# Designing a minibinder against HslV

The binder covered a patch of the ATP-dependent protease subunit HslV from Leptospira interrogans where an exposed β-strand lay beside a helix. The surface was largely hydrophobic in the middle, with charged side chains around its edges.

Target sequence: MPENKIRSTTILCVRKNGKVAIGGDGQVSMGNTVMKNTAKKIRRLYDGKILSGFAGSAADAFTLFELFEKKVQEFGGSLSRSAVELAREWRTDRMLRRLEALLIVADKEESFLISGTGDVISPDEGVIAIGSGGNYALAAARALYDHTNLSPKEIVESSMKIAADICIYTNNHITLEEIL

Starting binder, 69 residues: MKLIRTARRGNYRLELERGDAYVQVKAKGPDGSSPYVYFYAPPDYELTEDEQEEIFDRALEVVEEFRAR

The predicted pose of the binder on its target:
């Protein structure tokens, strides 16, 4: 079942009232073994105008972040165009299509999930989560989103703590970034 | 964005719109959600009807995979 599969960090991105925040834990696991507690899979790109979060191996993260930032530079900061162009290259490039990863990217106006199958989706409820504890973080974030006046940062903080309490692959070493 | 076509797939109403180097499918679900799915499409290329149908099918698969997470 969970043989030697690497289980990476949990990432949550929340957009509400013109603000956006993204958070990620630090745990990387292989099977039942914690391999790292301090992985940093959240980055600010494009002079801080883009938040990004990655679920997958660290080597895959490095490659995808570099490629995505190159697309953003090429297409003048357009998040949607860059996401589509990354997904196209990811799906068709022989080396990249082996990567088993998910990427969240967000700027002041838009958020996208880019999947390992090269798909690009933007949910309309303002919450995206990926990774081993992603569904726990998502459920908590949706409840807080719909029923409180918490900011995106506060929603991310509370939801990631809940995910860490439930998911054995998610720890409390949270990295958080936001666009004000 | 320019509306090209609408379609129904299961309980979803899908709207296909043309952007610059992509097309976008808005998937209006029975629960009131409306996620958007994006696909590369070369500038100035007009999608055939068969390609549009494939895009609608793929968009639904993407939405359903996203919901299963």
């Amino acid at each position: 079942m969970p043989e030697n599969k690497i289980r990476s960090t949990t990432i949550l991105c929340v957009r509400k009232n013109g603000k956006v925040a993204i958070g990620g834990d630090g745990q990387v696991s292989m099977g039942n073994t914690v391999m790292k507690n301090t992985a940093k899979k959240i980055r600010r790109l494009y002079d801080g105008k883009i938040l990004s979060g990655f679920a997958g191996s660290a080597a895959d993260a490095f490659t995808l972040f570099e490629l995505f930032e190159k697309k953003v530079q090429e297409f003048g900061g357009s998040l949607s165009r860059s996401a589509v162009e990354l997904a196209r290259e990811w799906r068709t490039d022989r080396m990249l299509r082996r990567l088993e990863a998910l990427l969240i990217v967000a700027d002041k106006e838009e958020s996208f999930l880019i999947s390992g199958t090269g798909d690009v989706i933007s949910p309309d409820e303002g919450v995206i989560a990926i990774g081993s504890g992603g569904n726990y973080a998502l459920a908590a974030a949706r409840a807080l989103y719909d029923h409180t006046n918490l900011s995106p940062k506060e929603i991310v903080e509370s939801s990631m703590k809940i995910a860490a309490d439930i998911c054995i692959y998610t720890n409390n070493h949270i990295t958080l970034e936001e666009i004000l | 964005m320019k509306l090209i076509r609408t379609a129904r797939r299961g309980n979803y109403r899908l709207e296909l719109e043309r952007g610059d180097a992509y097309v976008q499918v808005k998937a209006k679900g029975p629960d009131g959600s409306s996620p958007y799915v994006y696909f590369y499409a070369p500038p100035d290329y007009e999608l055939t009807e068969d390609e549009q149908e494939e895009i609608f099918d793929r968009a639904l698969e993407v939405v359903e995979e996203f919901r299963a997470r």

All structures and binding effects described here were predicted by computation, and none was measured.

In the starting model, the binder's fourth strand paired with the target strand through backbone hydrogen bonds from Tyr36 and Tyr38 to target Ser122 and Val120. On one side, binder Tyr22, Tyr38 and Tyr40 gathered around Val84 of the target helix. On the other, binder Pro35, Val37, Val62 and Phe66 surrounded target Ile121. Each step made one or two replacements in the parent sequence, meaning the best design up to that point.

## Around target Ile121 and Arg81

Step 1 combined S33Q and V62W, and the variant was predicted to bind far more weakly. Binder Ser33, on the fourth strand, had only grazed target Asp124, whereas Val62, on the binder's helix, had rested against target Asp119 and Ile121. The variant could not be placed reliably on the target. Tryptophan may have been too large for the valine's space, though its effect was not separated from that of S33Q. Neither was kept.

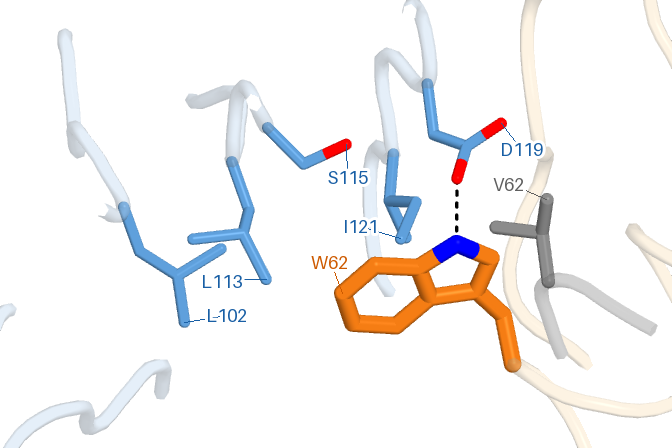
V62W near target Leu102, Leu113, Ser115, Asp119 and Ile121, with the old side chain in gray, the new one in orange and target residues in blue. In every panel, a dashed line is a polar contact in that particular model; only those that persist from model to model count as bonds in the text.

Step 2, A21G, was predicted to strengthen binding. The alanine, in a binder loop, had leaned on target Arg81, while glycine only brushed Arg81 and Val84. The contacts did not explain the gain, although glycine's flexibility may have let the loop settle more easily beside the target helix. A21G entered the parent sequence.

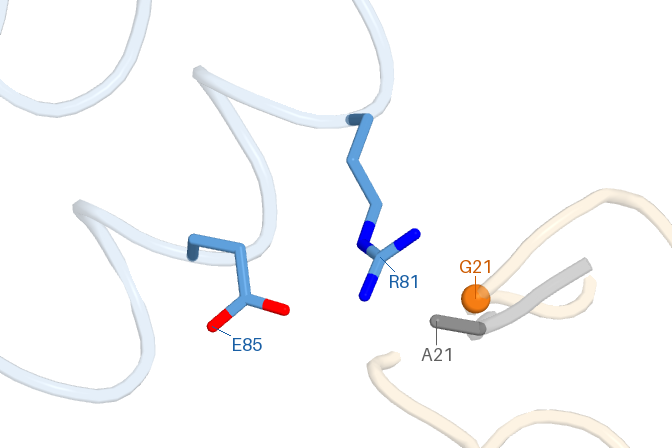
A21G with target Arg81 and Glu85.

Step 3 made V62I and F66L in the binder's helix, and the pair was predicted to weaken binding. Ile62 kept the valine's partners, but Leu66 scarcely reached target Ile121, where Phe66 had covered Leu113, Ile121 and Pro123. Binder Pro35 and Val37 also lost their hold on Ile121. Removal of the broad aromatic ring seemed the likelier cause, though the larger residue at 62 could have contributed. Both were dropped.

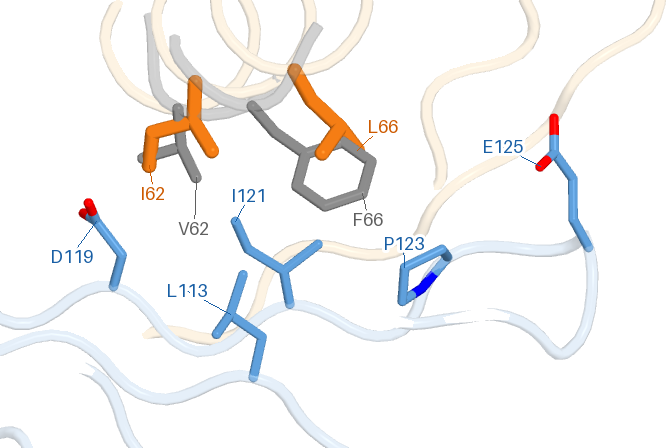
F66L and V62I with target Leu113, Asp119, Ile121, Pro123 and Glu125.

With G21S and P35Q, the step 4 variant was predicted to bind more weakly. Binder Ser21 hydrogen-bonded to target Arg81, and Gln35 reached target Pro123 as well as Ile121. Next door, binder Ser34 now paired backbone to backbone with target Asp124. These added contacts did not account for the loss, which may have reflected a preference for glycine in the loop. The parent sequence stayed as it was.

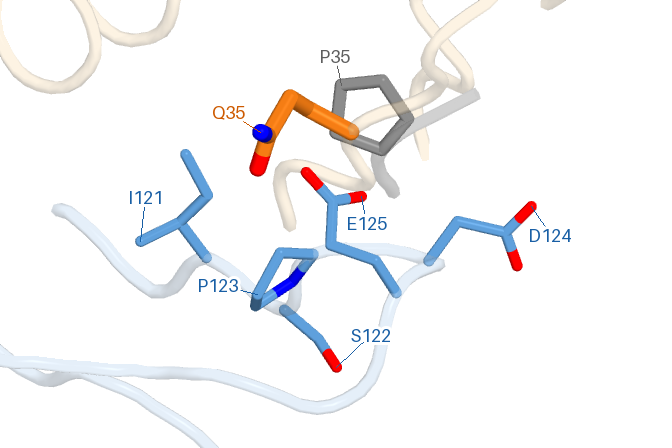
P35Q with target Ile121, Ser122, Pro123, Asp124 and Glu125.

## The rim and outer surface

Step 5, N11E, left predicted binding about the same. Neither asparagine nor glutamate at this binder loop position made steady contact with the target, so the new charge had no evident partner. It was not carried forward.

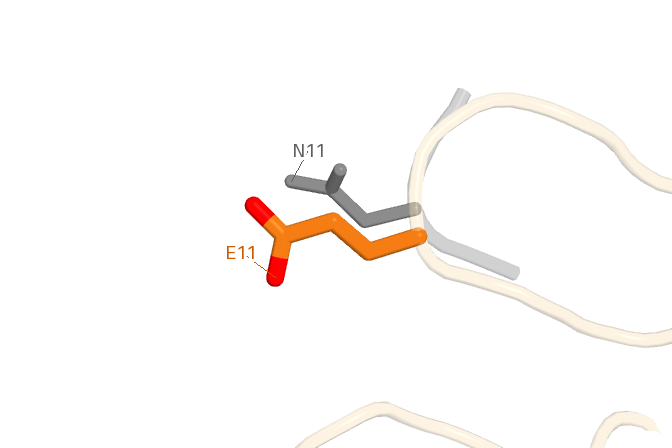
N11E, with no target residue near enough to be drawn.

Step 6 introduced G32S, which was predicted to make little difference to binding. At this position early in the binder's fourth strand, glycine and serine alike only skimmed target Asp124, and the added hydroxyl gained no hydrogen bond to the target. Gly32 stayed.

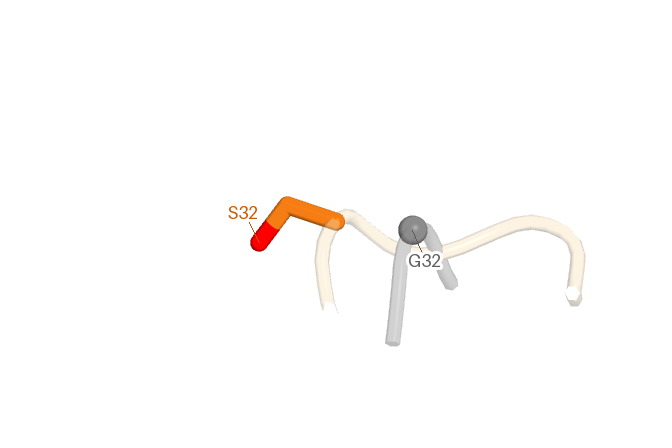
G32S, with no target residue close enough to show.

In step 7, F39E and E65A together were predicted to leave binding roughly unchanged. Position 39, on the binder's fourth strand, had only glancing contact with target Val84 before and after. Ala65 removed a negative charge from the binder's helix near target Asp119, but the salt bridge from binder Arg58 to that aspartate also disappeared. Relief of repulsion and loss of attraction may have cancelled out. Neither replacement was retained.

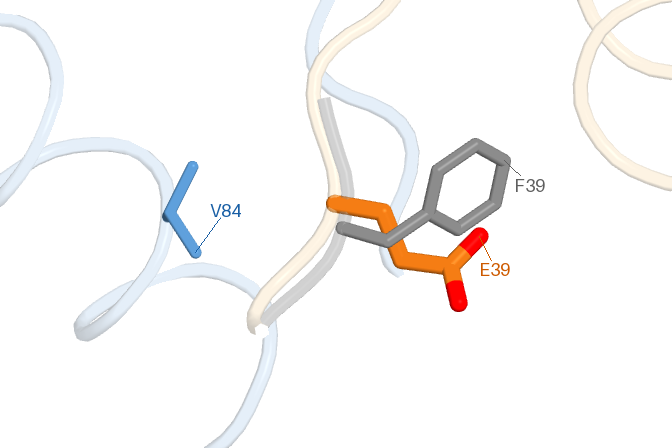
F39E with target Val84.

## The paired strand and the binder's helix

Step 8 paired P35R with Y40S and was predicted to weaken binding greatly. On the binder's fourth strand, Pro35 had sat against target Ile121, while Tyr40 had lain across target Val84, Glu85 and Arg88 and hydrogen-bonded to the arginine. The variant had no dependable binding position. Serine was probably too short to span that stretch of helix, but the arginine at 35 could also have been responsible. Both were discarded.

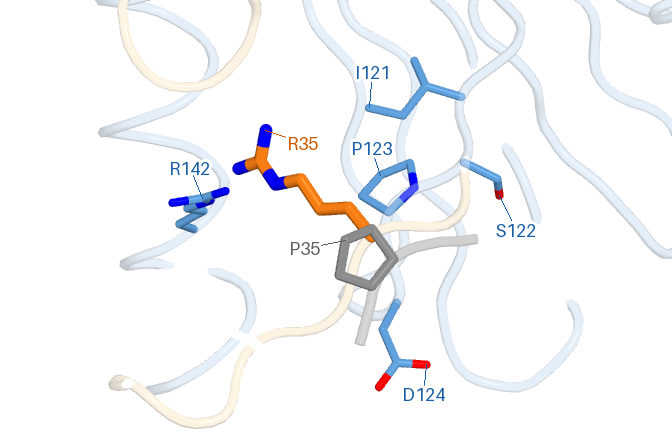
P35R with target Ile121, Ser122, Pro123, Asp124 and Arg142.

The step 9 variant, carrying S34I and Y40D, was predicted to bind much more weakly. Its placement on the target was too uncertain to yield contacts, and it was set aside. Binder Ser34 had bonded to target Asp124 through its backbone, which isoleucine could in principle also do. Asp40, however, put a short acid in place of an aromatic ring near target Glu85. Together with step 8, this pointed to a need for Tyr40, although that residue was never replaced alone.

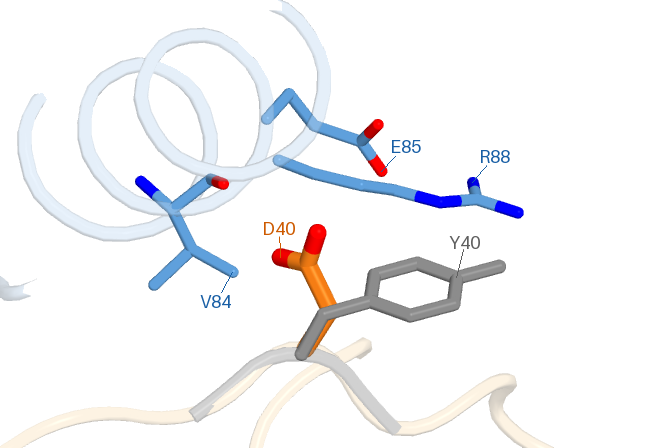
Y40D, with the variant laid onto the earlier design's pose, beside target Val84, Glu85 and Arg88.

Step 10 brought together Y36L and V62Y, which were predicted to weaken binding. Binder Tyr36 had paired its backbone with target Ser122, and Val62 had fitted against target Asp119 and Ile121. No trustworthy model of the new complex emerged. As in step 1, a large ring at 62 may have crowded the interface, though leucine could also have unsettled the strand. The parent sequence was retained.

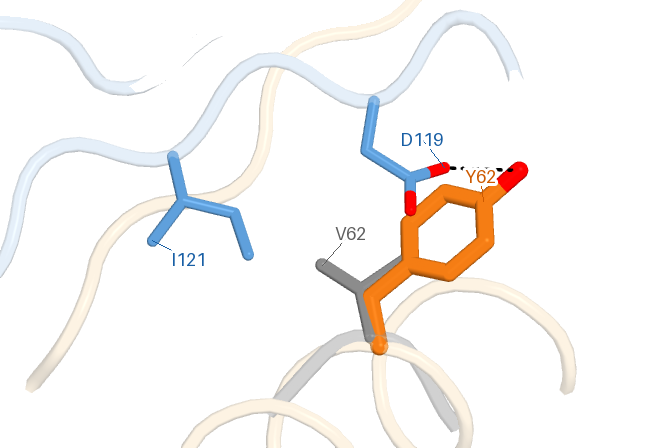
V62Y with target Asp119 and Ile121.

Step 11 combined P35Y and R69Q, and the variant was predicted to bind far more tightly. Binder Tyr35 covered target Pro123 in addition to Ile121. Binder Ser34 and Tyr36 settled against target Asp124, with Ser34 now bonded backbone to backbone. At the binder's C-terminus, Arg69 had made only faint contact with target Leu102, Leu113 and Asn135 in the parent sequence. Gln69 hydrogen-bonded to the backbone of target Ala129 and, through its own backbone, to Asn135.

Tyrosine suits a strand better than proline does and offers a wider hydrophobic face, so it may have improved both pairing and packing. Yet Gln35 had made similar contacts in step 4 without a net gain, and the credit could not be divided between the two replacements. Both joined the parent sequence.

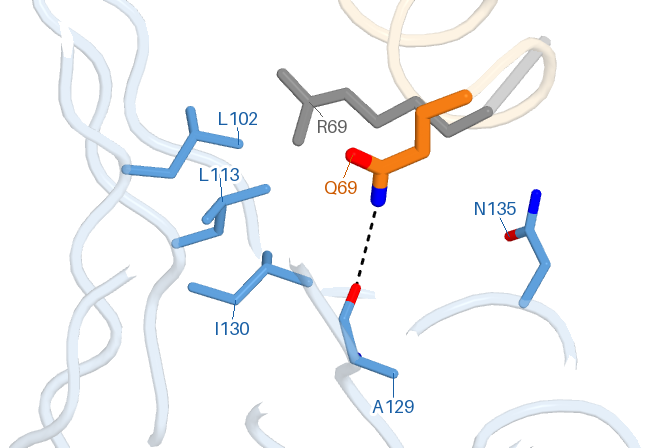
R69Q with target Leu102, Leu113, Ala129, Ile130 and Asn135.

## Near target Ser80 and Asp124

In step 12, Y22L and F66H were predicted to weaken binding. On the binder's third strand, Leu22 still lay against target Ser80 and Val84 and added Arg81, but it lacked the tyrosine's hydrogen bond to Ser80. Binder His66 kept target Ile121 while losing Leu113 and Pro123. The resemblance to step 3 suggested that this hydrophobic patch needed phenylalanine's full reach, though either replacement could have contributed. Neither was kept.

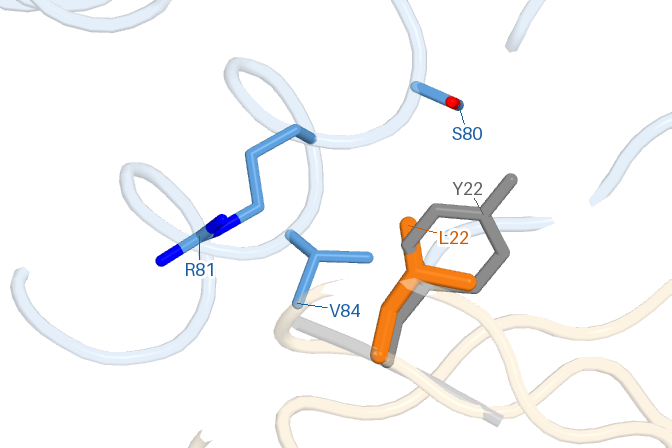
Y22L with target Ser80, Arg81 and Val84.

Step 13, S34I with E54A, gave a variant predicted to bind more tightly. Binder Ile34 made the same backbone bond and close contact with target Asp124 as serine had, and position 54 in the binder's helix had no lasting target contact in either form. The contacts therefore left the gain unexplained. Isoleucine favors strands and alanine favors helices, so either might have steadied the binder's fold. Both were carried forward, and the result made Y40D the stronger suspect in step 9.

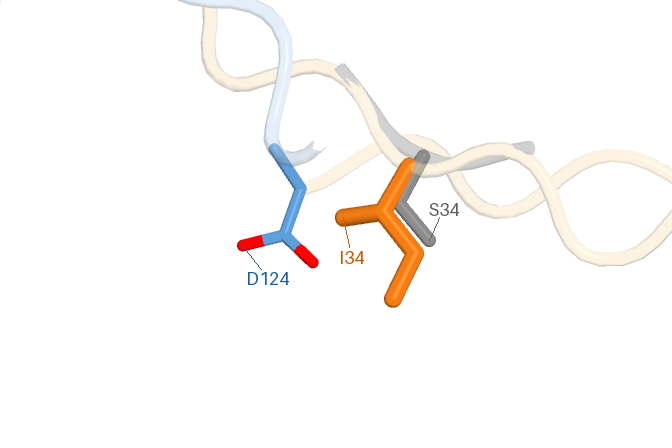
S34I with target Asp124.

Step 14 made D20E and Y22F, with essentially no change in predicted binding. In the binder loop, Asp20 had formed a salt bridge with target Arg81, which the longer Glu20 hardly touched. Binder Phe22 lost the hydrogen bond to target Ser80 but stayed against Ser80 and Val84. Both polar interactions appeared dispensable, perhaps because water competes for such groups at an interface's edge. The pair was not adopted.

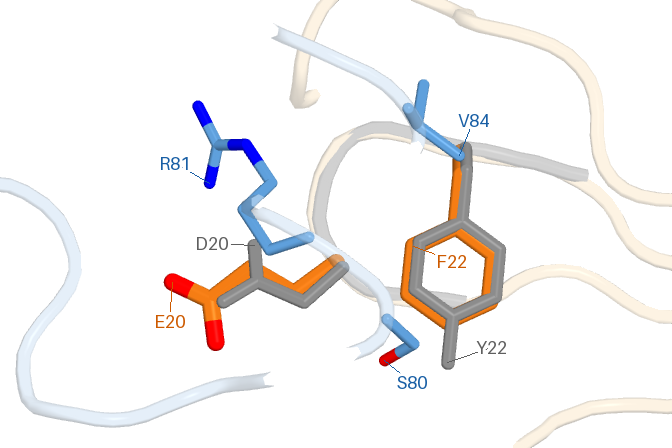
Y22F and D20E with target Ser80, Arg81 and Val84.

In step 15, the variant with Y22F and P30S was predicted to bind about as tightly as the parent sequence. Binder Phe22 again met target Ser80 and Val84 without the hydrogen bond, and loop position 30 had no steady target contact as proline or serine. This supported the inference that the hydroxyl of Tyr22 added little. The parent sequence was unchanged.

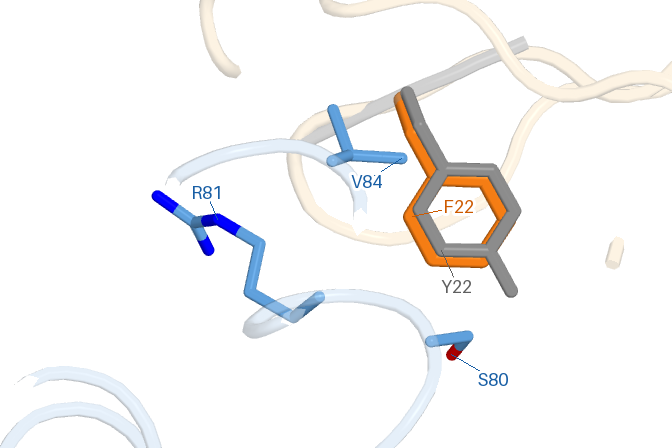
Y22F with target Ser80, Arg81 and Val84.

## The whole interface

The best design came from step 13 and carried A21G, S34I, P35Y, E54A and R69Q. It was predicted to bind far more tightly than the starting binder, and its interface was modelled with confidence.

Final sequence: MKLIRTARRGNYRLELERGDGYVQVKAKGPDGSIYYVYFYAPPDYELTEDEQEAIFDRALEVVEEFRAQ

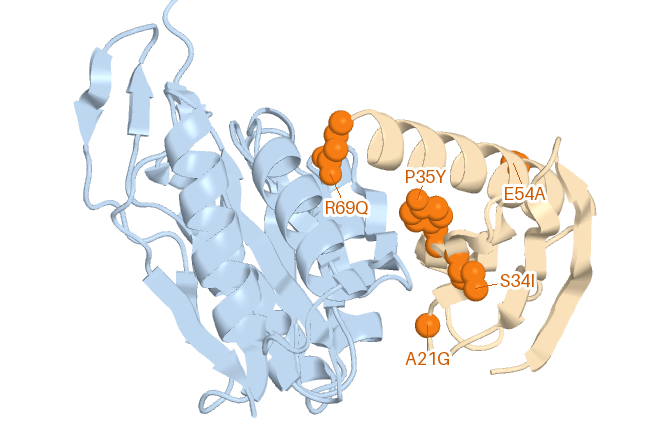
The final complex, with the target in pale blue, the binder in pale orange and side chains that differ from the start as orange spheres.

The predictions favored a binder strand whose backbone at positions 34, 36 and 38 paired with target Asp124, Ser122 and Val120, with hydrophobic cover on both sides. Toward the target helix, that meant Tyr38 against target Val84, Phe112 and Val120, Tyr40 reaching target Arg88, and either tyrosine or phenylalanine at 22. Around target Ile121, it meant aromatic rings at binder positions 35 and 66 and compact valines at 37 and 62. Glycine at 21 was the only gain traced to a single replacement, since Tyr35 arrived with the hydrogen-bonding Gln69, and Ile34 with Ala54.

On the evidence of paired replacements, the predictions disfavored bulky rings at binder position 62, short polar side chains at 40, and leucine or histidine in place of Phe66. Changes to peripheral charges mostly had little predicted effect, and extra contacts did not always bring tighter predicted binding.